The target is an acyl carrier protein from Actinomycetota.

Target sequence: MTTVAEPAQLHDLIADVLDLDPGTVTDADTPATLPAWTSLRHLQLVVTLEEVYAVSFAYEEVRDVPSIGFLRDLLRGKGAAV

Starting nanobody, numbered sequentially along the chain: QVQLVESGGGLVQAGGSLRLSCAASGRTFSLKAMGWFRQAPGKEREFVAAIYVRLGNTYYADSVKGRFTISRDNAKNTVYLQMNSLKPEDTAVYYCAAMSQYYSARTEEEYDYWGQGTQVTVSS

Backbone model:
Amino acid sequence: MTTVAEPAQLHDLIADVLDLDPGTVTDADTPATLPAWTSLRHLQLVVTLEEVYAVSFAYEEVRDVPSIGFLRDLLRGKGAAV
Amino acid sequence: QVQLVESGGGLVQAGGSLRLSCAASGRTFSLKAMGWFRQAPGKEREFVAAIYVRLGNTYYADSVKGRFTISRDNAKNTVYLQMNSLKPEDTAVYYCAAMSQYYSARTEEEYDYWGQGTQVTVSS
């Protein structure tokens, strides 16, 4: 039974977009610590986050993302329950 | 690659129900989203419903919210569209589509694979 409602979904979503196994990303991870986080995957991640969390990002907000924790804080600032 | 086969279309009276199925075969492990689009005579094809198959999030066009439900059965690589309270304006060819990269599930242009379509006709 895999009925996970939502709470840990940010890390799982990010891992899935990056084609990484579940549970392998943390808020401390960065594009430097995750080689799979390429320019293409960054675009896909931004689009998917906008879709899933129903938010919009300005270019300058996501041009340089220092960490997954930064993304979480940015999403929280836009009202996402992450 | 990926092949999509729709089934379940047909003729139904207004107020009735139909369940469409879309069976995916081939390299289905790569699929990120599946969805349904429809095209009525003389109109542009429009988004109906979609699901991110691994994440589970679902999306619906406003015109079908509350009446249609998209779901999936990963064991069969099959996506369903349960259509209730059907109206004559739901008459269209319904197309199943699949997306192999994470982009917006509502955007037709991002879908890589398409079925041949199944006719749904709702009579008054």

All structures here are models, and the effects on binding are estimates that no experiment has tested.

Step 1 is S104A in the binder's CDR3, where the serine hydrogen-bonds to target E51. Predicted binding is greatly reduced relative to the starting design, which remains the parent, the design on which each swap is made. The variant cannot be placed on the target with confidence. In this starting arrangement, the hydroxyl may be needed to hold the loop against E51.

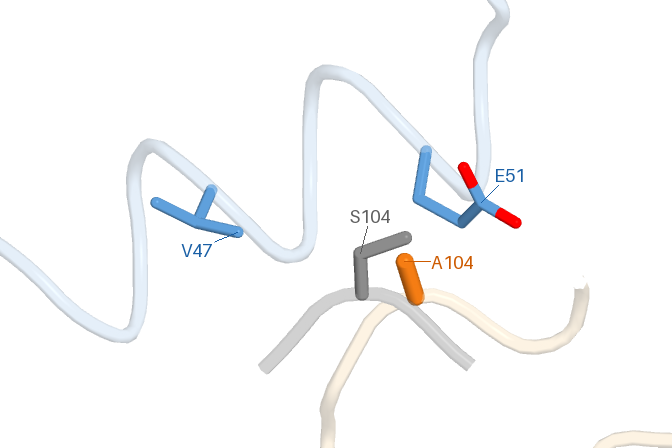
S104A beside target V47 and E51, with the old side chain in gray, the new one in orange and target residues in blue. Throughout, dashed lines are the polar contacts of just the one model drawn; the text counts only contacts that most of the models share.

Step 2, Y103V, replaces the neighbouring CDR3 tyrosine, which rests against target Q44. The modelled interface deteriorates sharply. No reliable binding geometry emerges, so contacts cannot explain the loss, though valine branches close to the backbone and may distort this part of the loop.

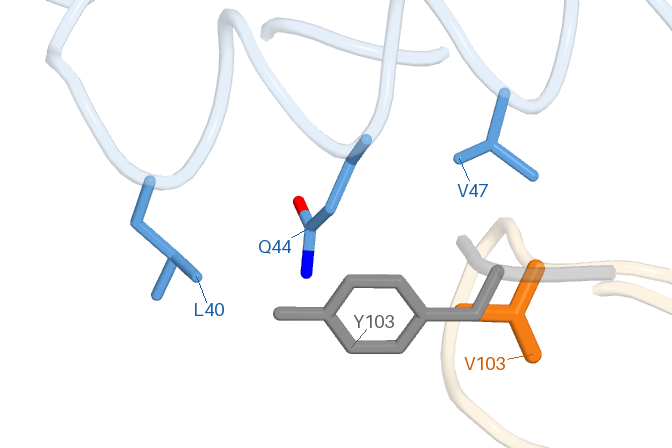
Y103V with target L40, Q44 and V47.

In step 3, R106P changes a CDR3 arginine that forms a salt bridge with target E51. The variant underperforms badly in silico, and its position on the target is uncertain. Proline removes the positive charge and also restricts the backbone, and either effect could be responsible.

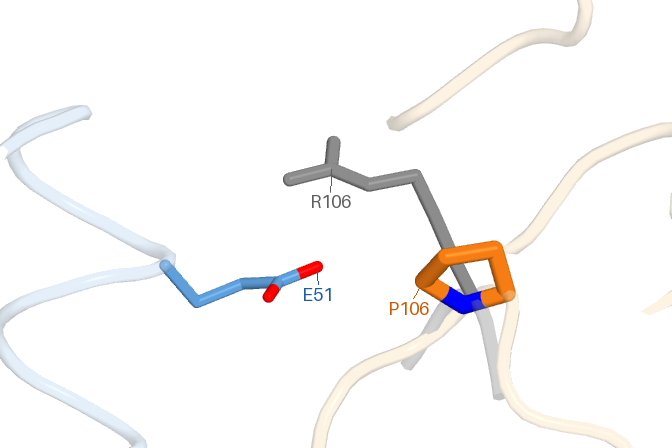
R106P laid onto the parent's pose, near target E51.

Step 4 moves to CDR2 with Y52R, at a tyrosine lying against target E51 and V52. Predicted binding is much reduced, and the model finds no convincing fit. Although arginine could in principle pair with the glutamate, a flexible, charged chain is probably a poor substitute for a broad ring against the nonpolar V52.

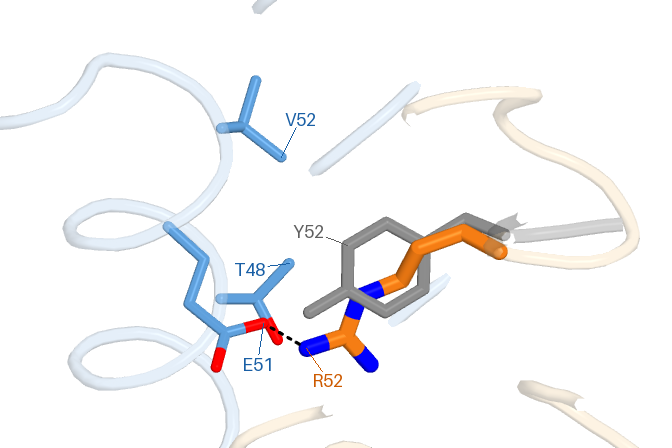
Y52R among target T48, E51 and V52.

Step 5 is A105K, at a CDR3 alanine that only grazes target E51. The modelled interface deteriorates severely, leaving no dependable pose to inspect. There may be too little room for lysine here, whatever attraction its charge has for the nearby acid.

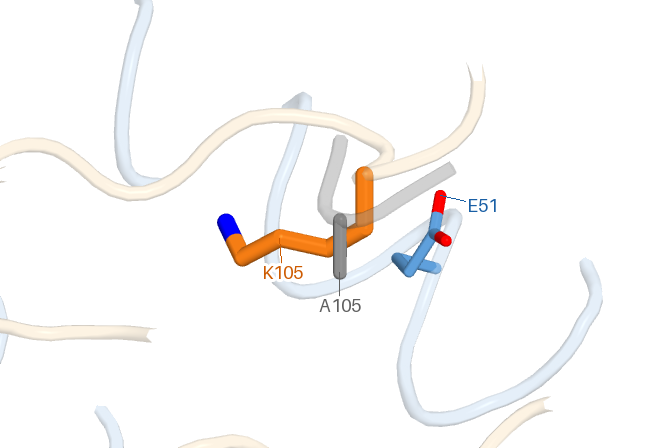
A105K superimposed on the parent's pose, with target E51.

Step 6 makes the swap Y102W in CDR3. This tyrosine hydrogen-bonds to target D16 and nestles against D16, V17 and T48. The variant falls far short of the parent in silico and has no well-defined placement. Tryptophan is still aromatic, but it is bulkier and lacks the hydroxyl, so it probably cannot reproduce this mix of packing and polar contact.

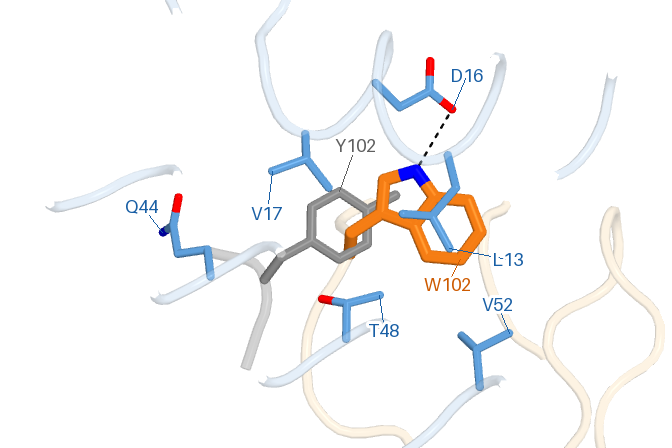
Y102W surrounded by target L13, D16, V17, Q44, T48 and V52.

Step 7, Y102N, puts a small polar residue in place of the same tyrosine, between target D16, V17 and T48. Predicted binding is greatly reduced, and the complex cannot be modelled with confidence. Asparagine is likely too short to span the two target helices that carry these residues.

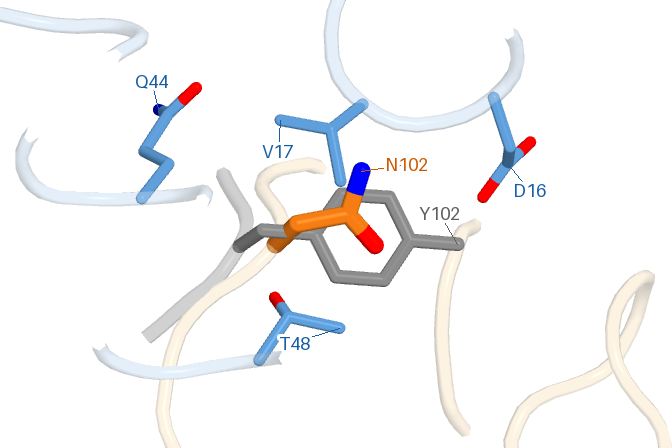
Y102N with target D16, V17, Q44 and T48.

Step 8 is Y59L, at a CDR2 tyrosine that leans on target E51. The modelled interface improves, and Y59L is carried forward as the new parent. Leucine keeps the contact with E51 while the binder shifts on the target. Binder L55 now lies against target A8 and D16 and forms a backbone-to-backbone hydrogen bond with A8. The salt bridges from binder K32 to target D19 and from binder R106 to target E51 are lost. The smaller side chain may let CDR2 settle more closely, a gain that seems to outweigh those charge pairs.

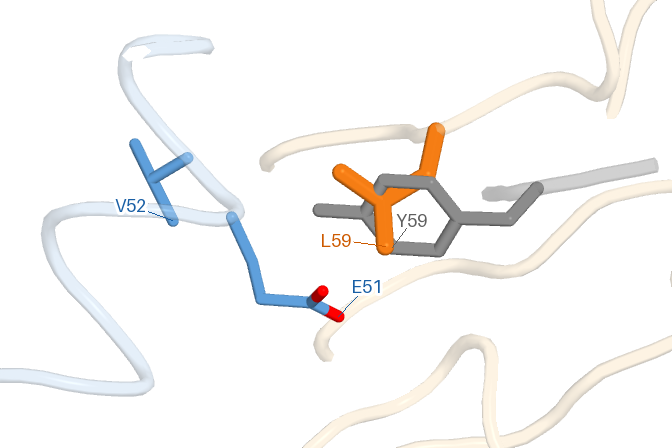
Y59L next to target E51 and V52.

Step 9 applies Y52H to this parent, in which the tyrosine hydrogen-bonds to target E51 and touches target V52. The variant underperforms by a wide margin in silico and yields no trustworthy pose. Histidine's smaller, more polar ring may be unable to serve both partners. Together with Y52R, this suggests that the site depends on tyrosine's size and shape.

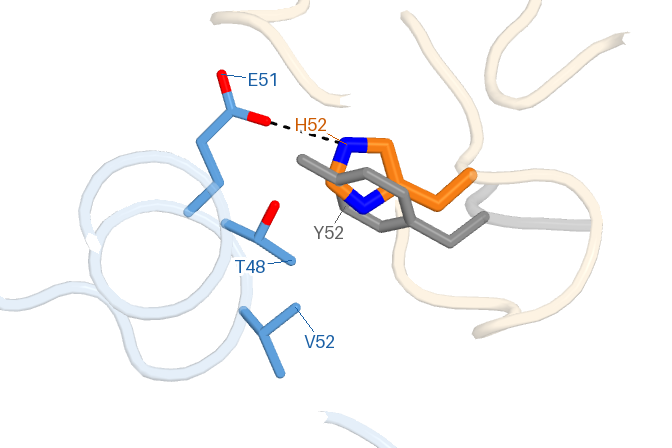
Y52H with target T48, E51 and V52.

In step 10, Y103P replaces the CDR3 tyrosine that still sits against target Q44. Predicted binding is sharply reduced. Proline contacts target Q44 and V47, its backbone hydrogen-bonds to target T48, and binder K32 gains a salt bridge with target D16. In CDR2, however, L55 loses its backbone bond to target A8 and its contact with D16, and N57 parts from target P7. A stiffer CDR3 may gain local contacts at the cost of unseating the other loop.

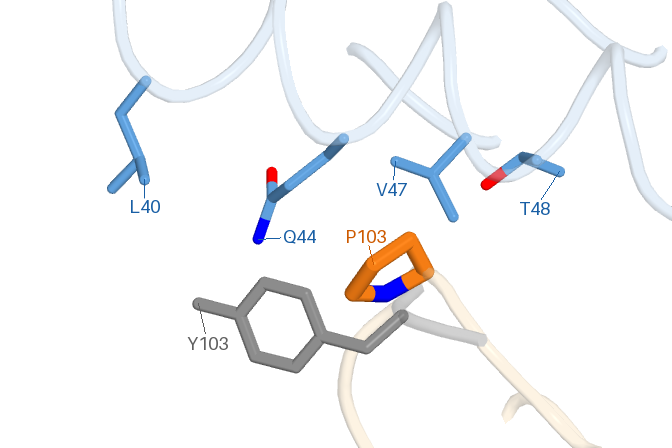
Y103P beside target L40, Q44, V47 and T48.

Step 11 repeats Y102W, now on the Y59L parent, where the tyrosine retains its hydrogen bond to target D16 and its contacts with V17 and T48. The modelled interface deteriorates drastically, with no credible placement of the binder. The shifted pose apparently accommodates the larger ring no better than the original did.

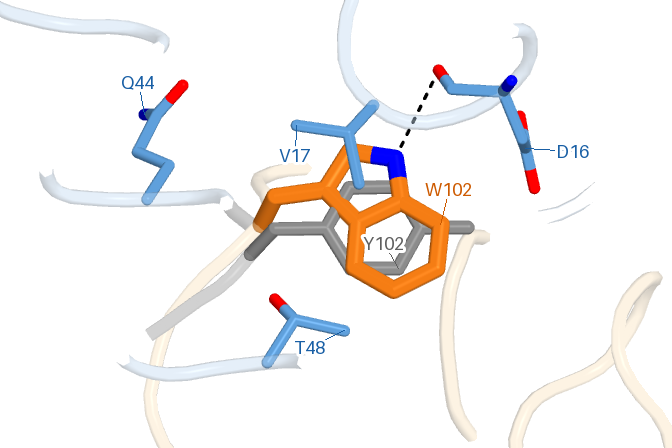
Y102W near target D16, V17, Q44 and T48.

Step 12 is N57S, at a CDR2 asparagine in contact with target P7 and V52. Predicted binding is essentially unchanged, and the parent keeps its asparagine. Serine still reaches V52 but not P7, and binder L55 loses its packing against target A8. These peripheral contacts seem to matter little, so either small polar residue can serve.

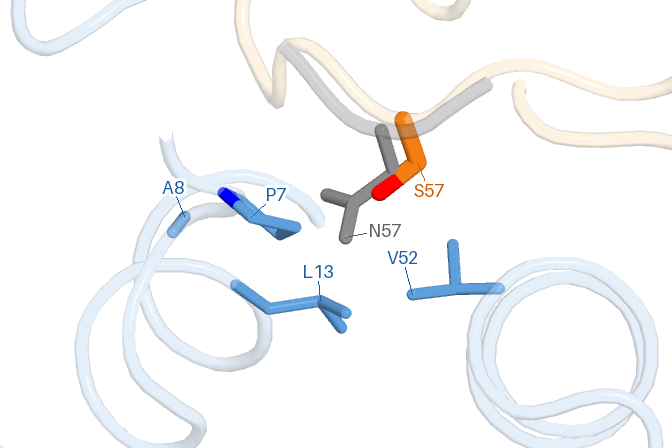
N57S with target P7, A8, L13 and V52.

Step 13, L55T, alters the CDR2 leucine that lies across target A8, L13 and D16 and shares a backbone hydrogen bond with A8. In silico, the variant heavily underperforms the parent. Threonine holds on to L13 alone and the pose shifts, with binder N57 leaving target P7 and binder K32 forming a salt bridge to target D16. The shorter, more polar side chain probably cannot cover this patch, and a new charge pair again fails to compensate.

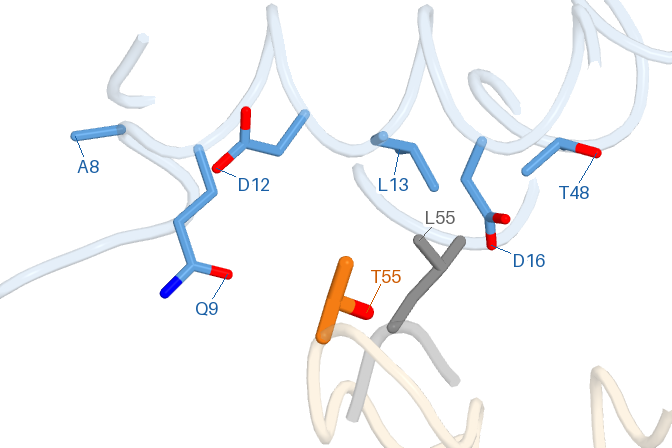
L55T among target A8, Q9, D12, L13, D16 and T48.

Step 14 tries Y102N on the Y59L parent, replacing the ring that links target D16, V17 and T48. Predicted binding is reduced. Asparagine touches only V17. Binder K32 gains a hydrogen bond to the backbone of target D16 and a salt bridge with target D19, but binder R54 loses its packing against D16 and binder L55 its backbone bond to target A8. The tyrosine thus appears both to bridge the helices and to help keep CDR2 in position.

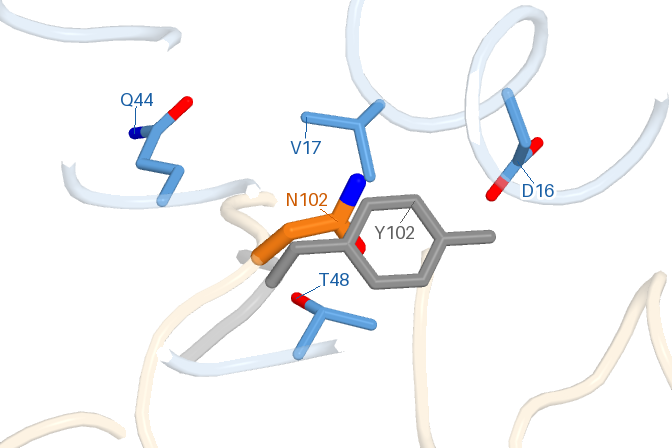
Y102N alongside target D16, V17, Q44 and T48.

Step 15 is L55P, at the leucine that contacts target A8, L13 and D16 and bonds to the A8 backbone. The modelled interface deteriorates greatly. As with threonine, only the L13 contact survives. Proline has less reach than leucine and no backbone NH to donate, and either could account for the lost hold on A8.

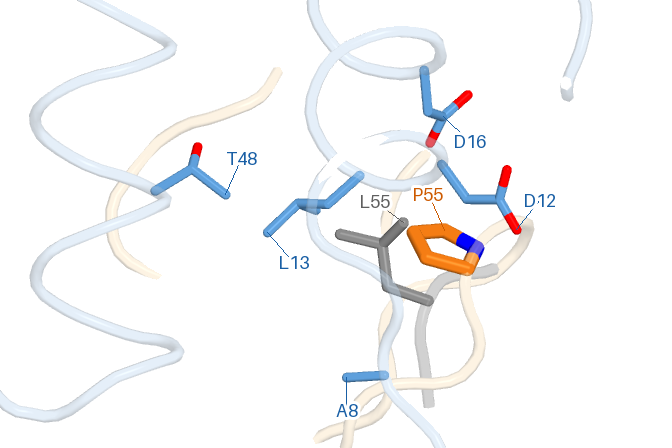
L55P with target A8, D12, L13, D16 and T48.

Step 16 brings S104A to the Y59L parent, where the serine still hydrogen-bonds to target E51. Predicted binding is improved, and Y59L/S104A becomes the parent. Alanine sits against E51, while binder R106 regains its salt bridge with that residue and also hydrogen-bonds to its backbone. In the shifted pose, removing the hydroxyl may free the glutamate to engage the arginine. The same swap is very costly in step 1, and the two backgrounds differ only by Y59L, so a swap's value can reverse after a single change elsewhere.

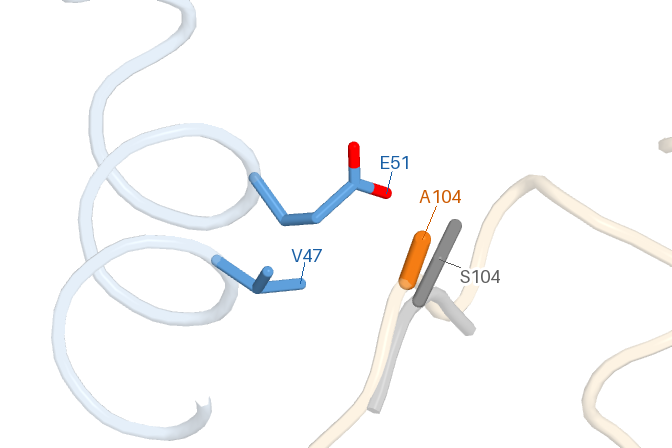
S104A close to target V47 and E51.

Step 17 is Y103N, at the CDR3 tyrosine resting on target Q44. The variant outperforms the parent in silico, and the swap is kept. Asparagine makes only glancing contact with target V47 and T48, so direct contacts do not explain the gain. One possibility is that loop shape matters more here than the ring does, since asparagine tolerates backbone conformations that valine and proline disfavor.

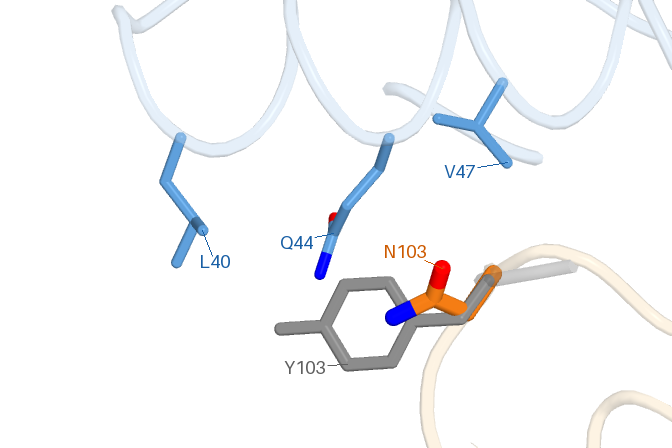
Y103N with target L40, Q44 and V47.

The best design overall is Y59L/S104A/Y103N. Its predicted binding is greatly improved over the starting nanobody, and its interface is modelled with confidence.

Final sequence: QVQLVESGGGLVQAGGSLRLSCAASGRTFSLKAMGWFRQAPGKEREFVAAIYVRLGNTLYADSVKGRFTISRDNAKNTVYLQMNSLKPEDTAVYYCAAMSQYNAARTEEEYDYWGQGTQVTVSS

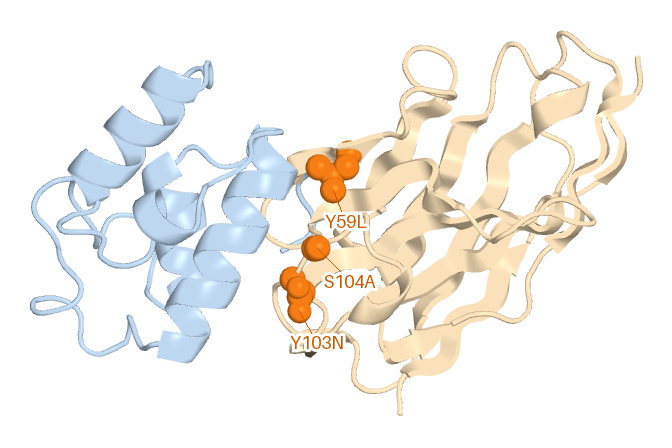
The whole final complex, with the target in pale blue, the binder in pale orange and the side chains changed by Y59L/S104A/Y103N as orange spheres.

Against this target, the predictions favor a binder that joins two patches, one around target A8, L13, D16 and V17 and the other along the helix bearing Q44, T48, E51 and V52. Binder Y102 spans them, with a ring for packing and a hydroxyl suited to D16. On the first patch, the models favor leucine at binder position 55, which offers nonpolar reach and a backbone bond to target A8. Binder R54 adds a salt bridge to target D16 and binder Q101 a hydrogen bond to target Q44, although neither is tested by a swap.

Around target E51, the preferred binder residues are tyrosine at 52, leucine at 59, a small alanine at 105 and arginine at 106, with alanine at 104 once L59 is present. Small polar side chains suit the lighter contacts: asparagine at 103, and asparagine or serine at 57.

The predictions disfavor proline at binder positions 55, 103 and 106, the beta-branched threonine at 55 and valine at 103, and every replacement tried for Y52 or Y102. They also disfavor adding positive charge at 52 or 105, despite the acidic surface nearby. Extra salt bridges from binder K32 do not rescue designs in which L55 loses its hold, so the models appear to put the close fit of both loops ahead of added charge pairs.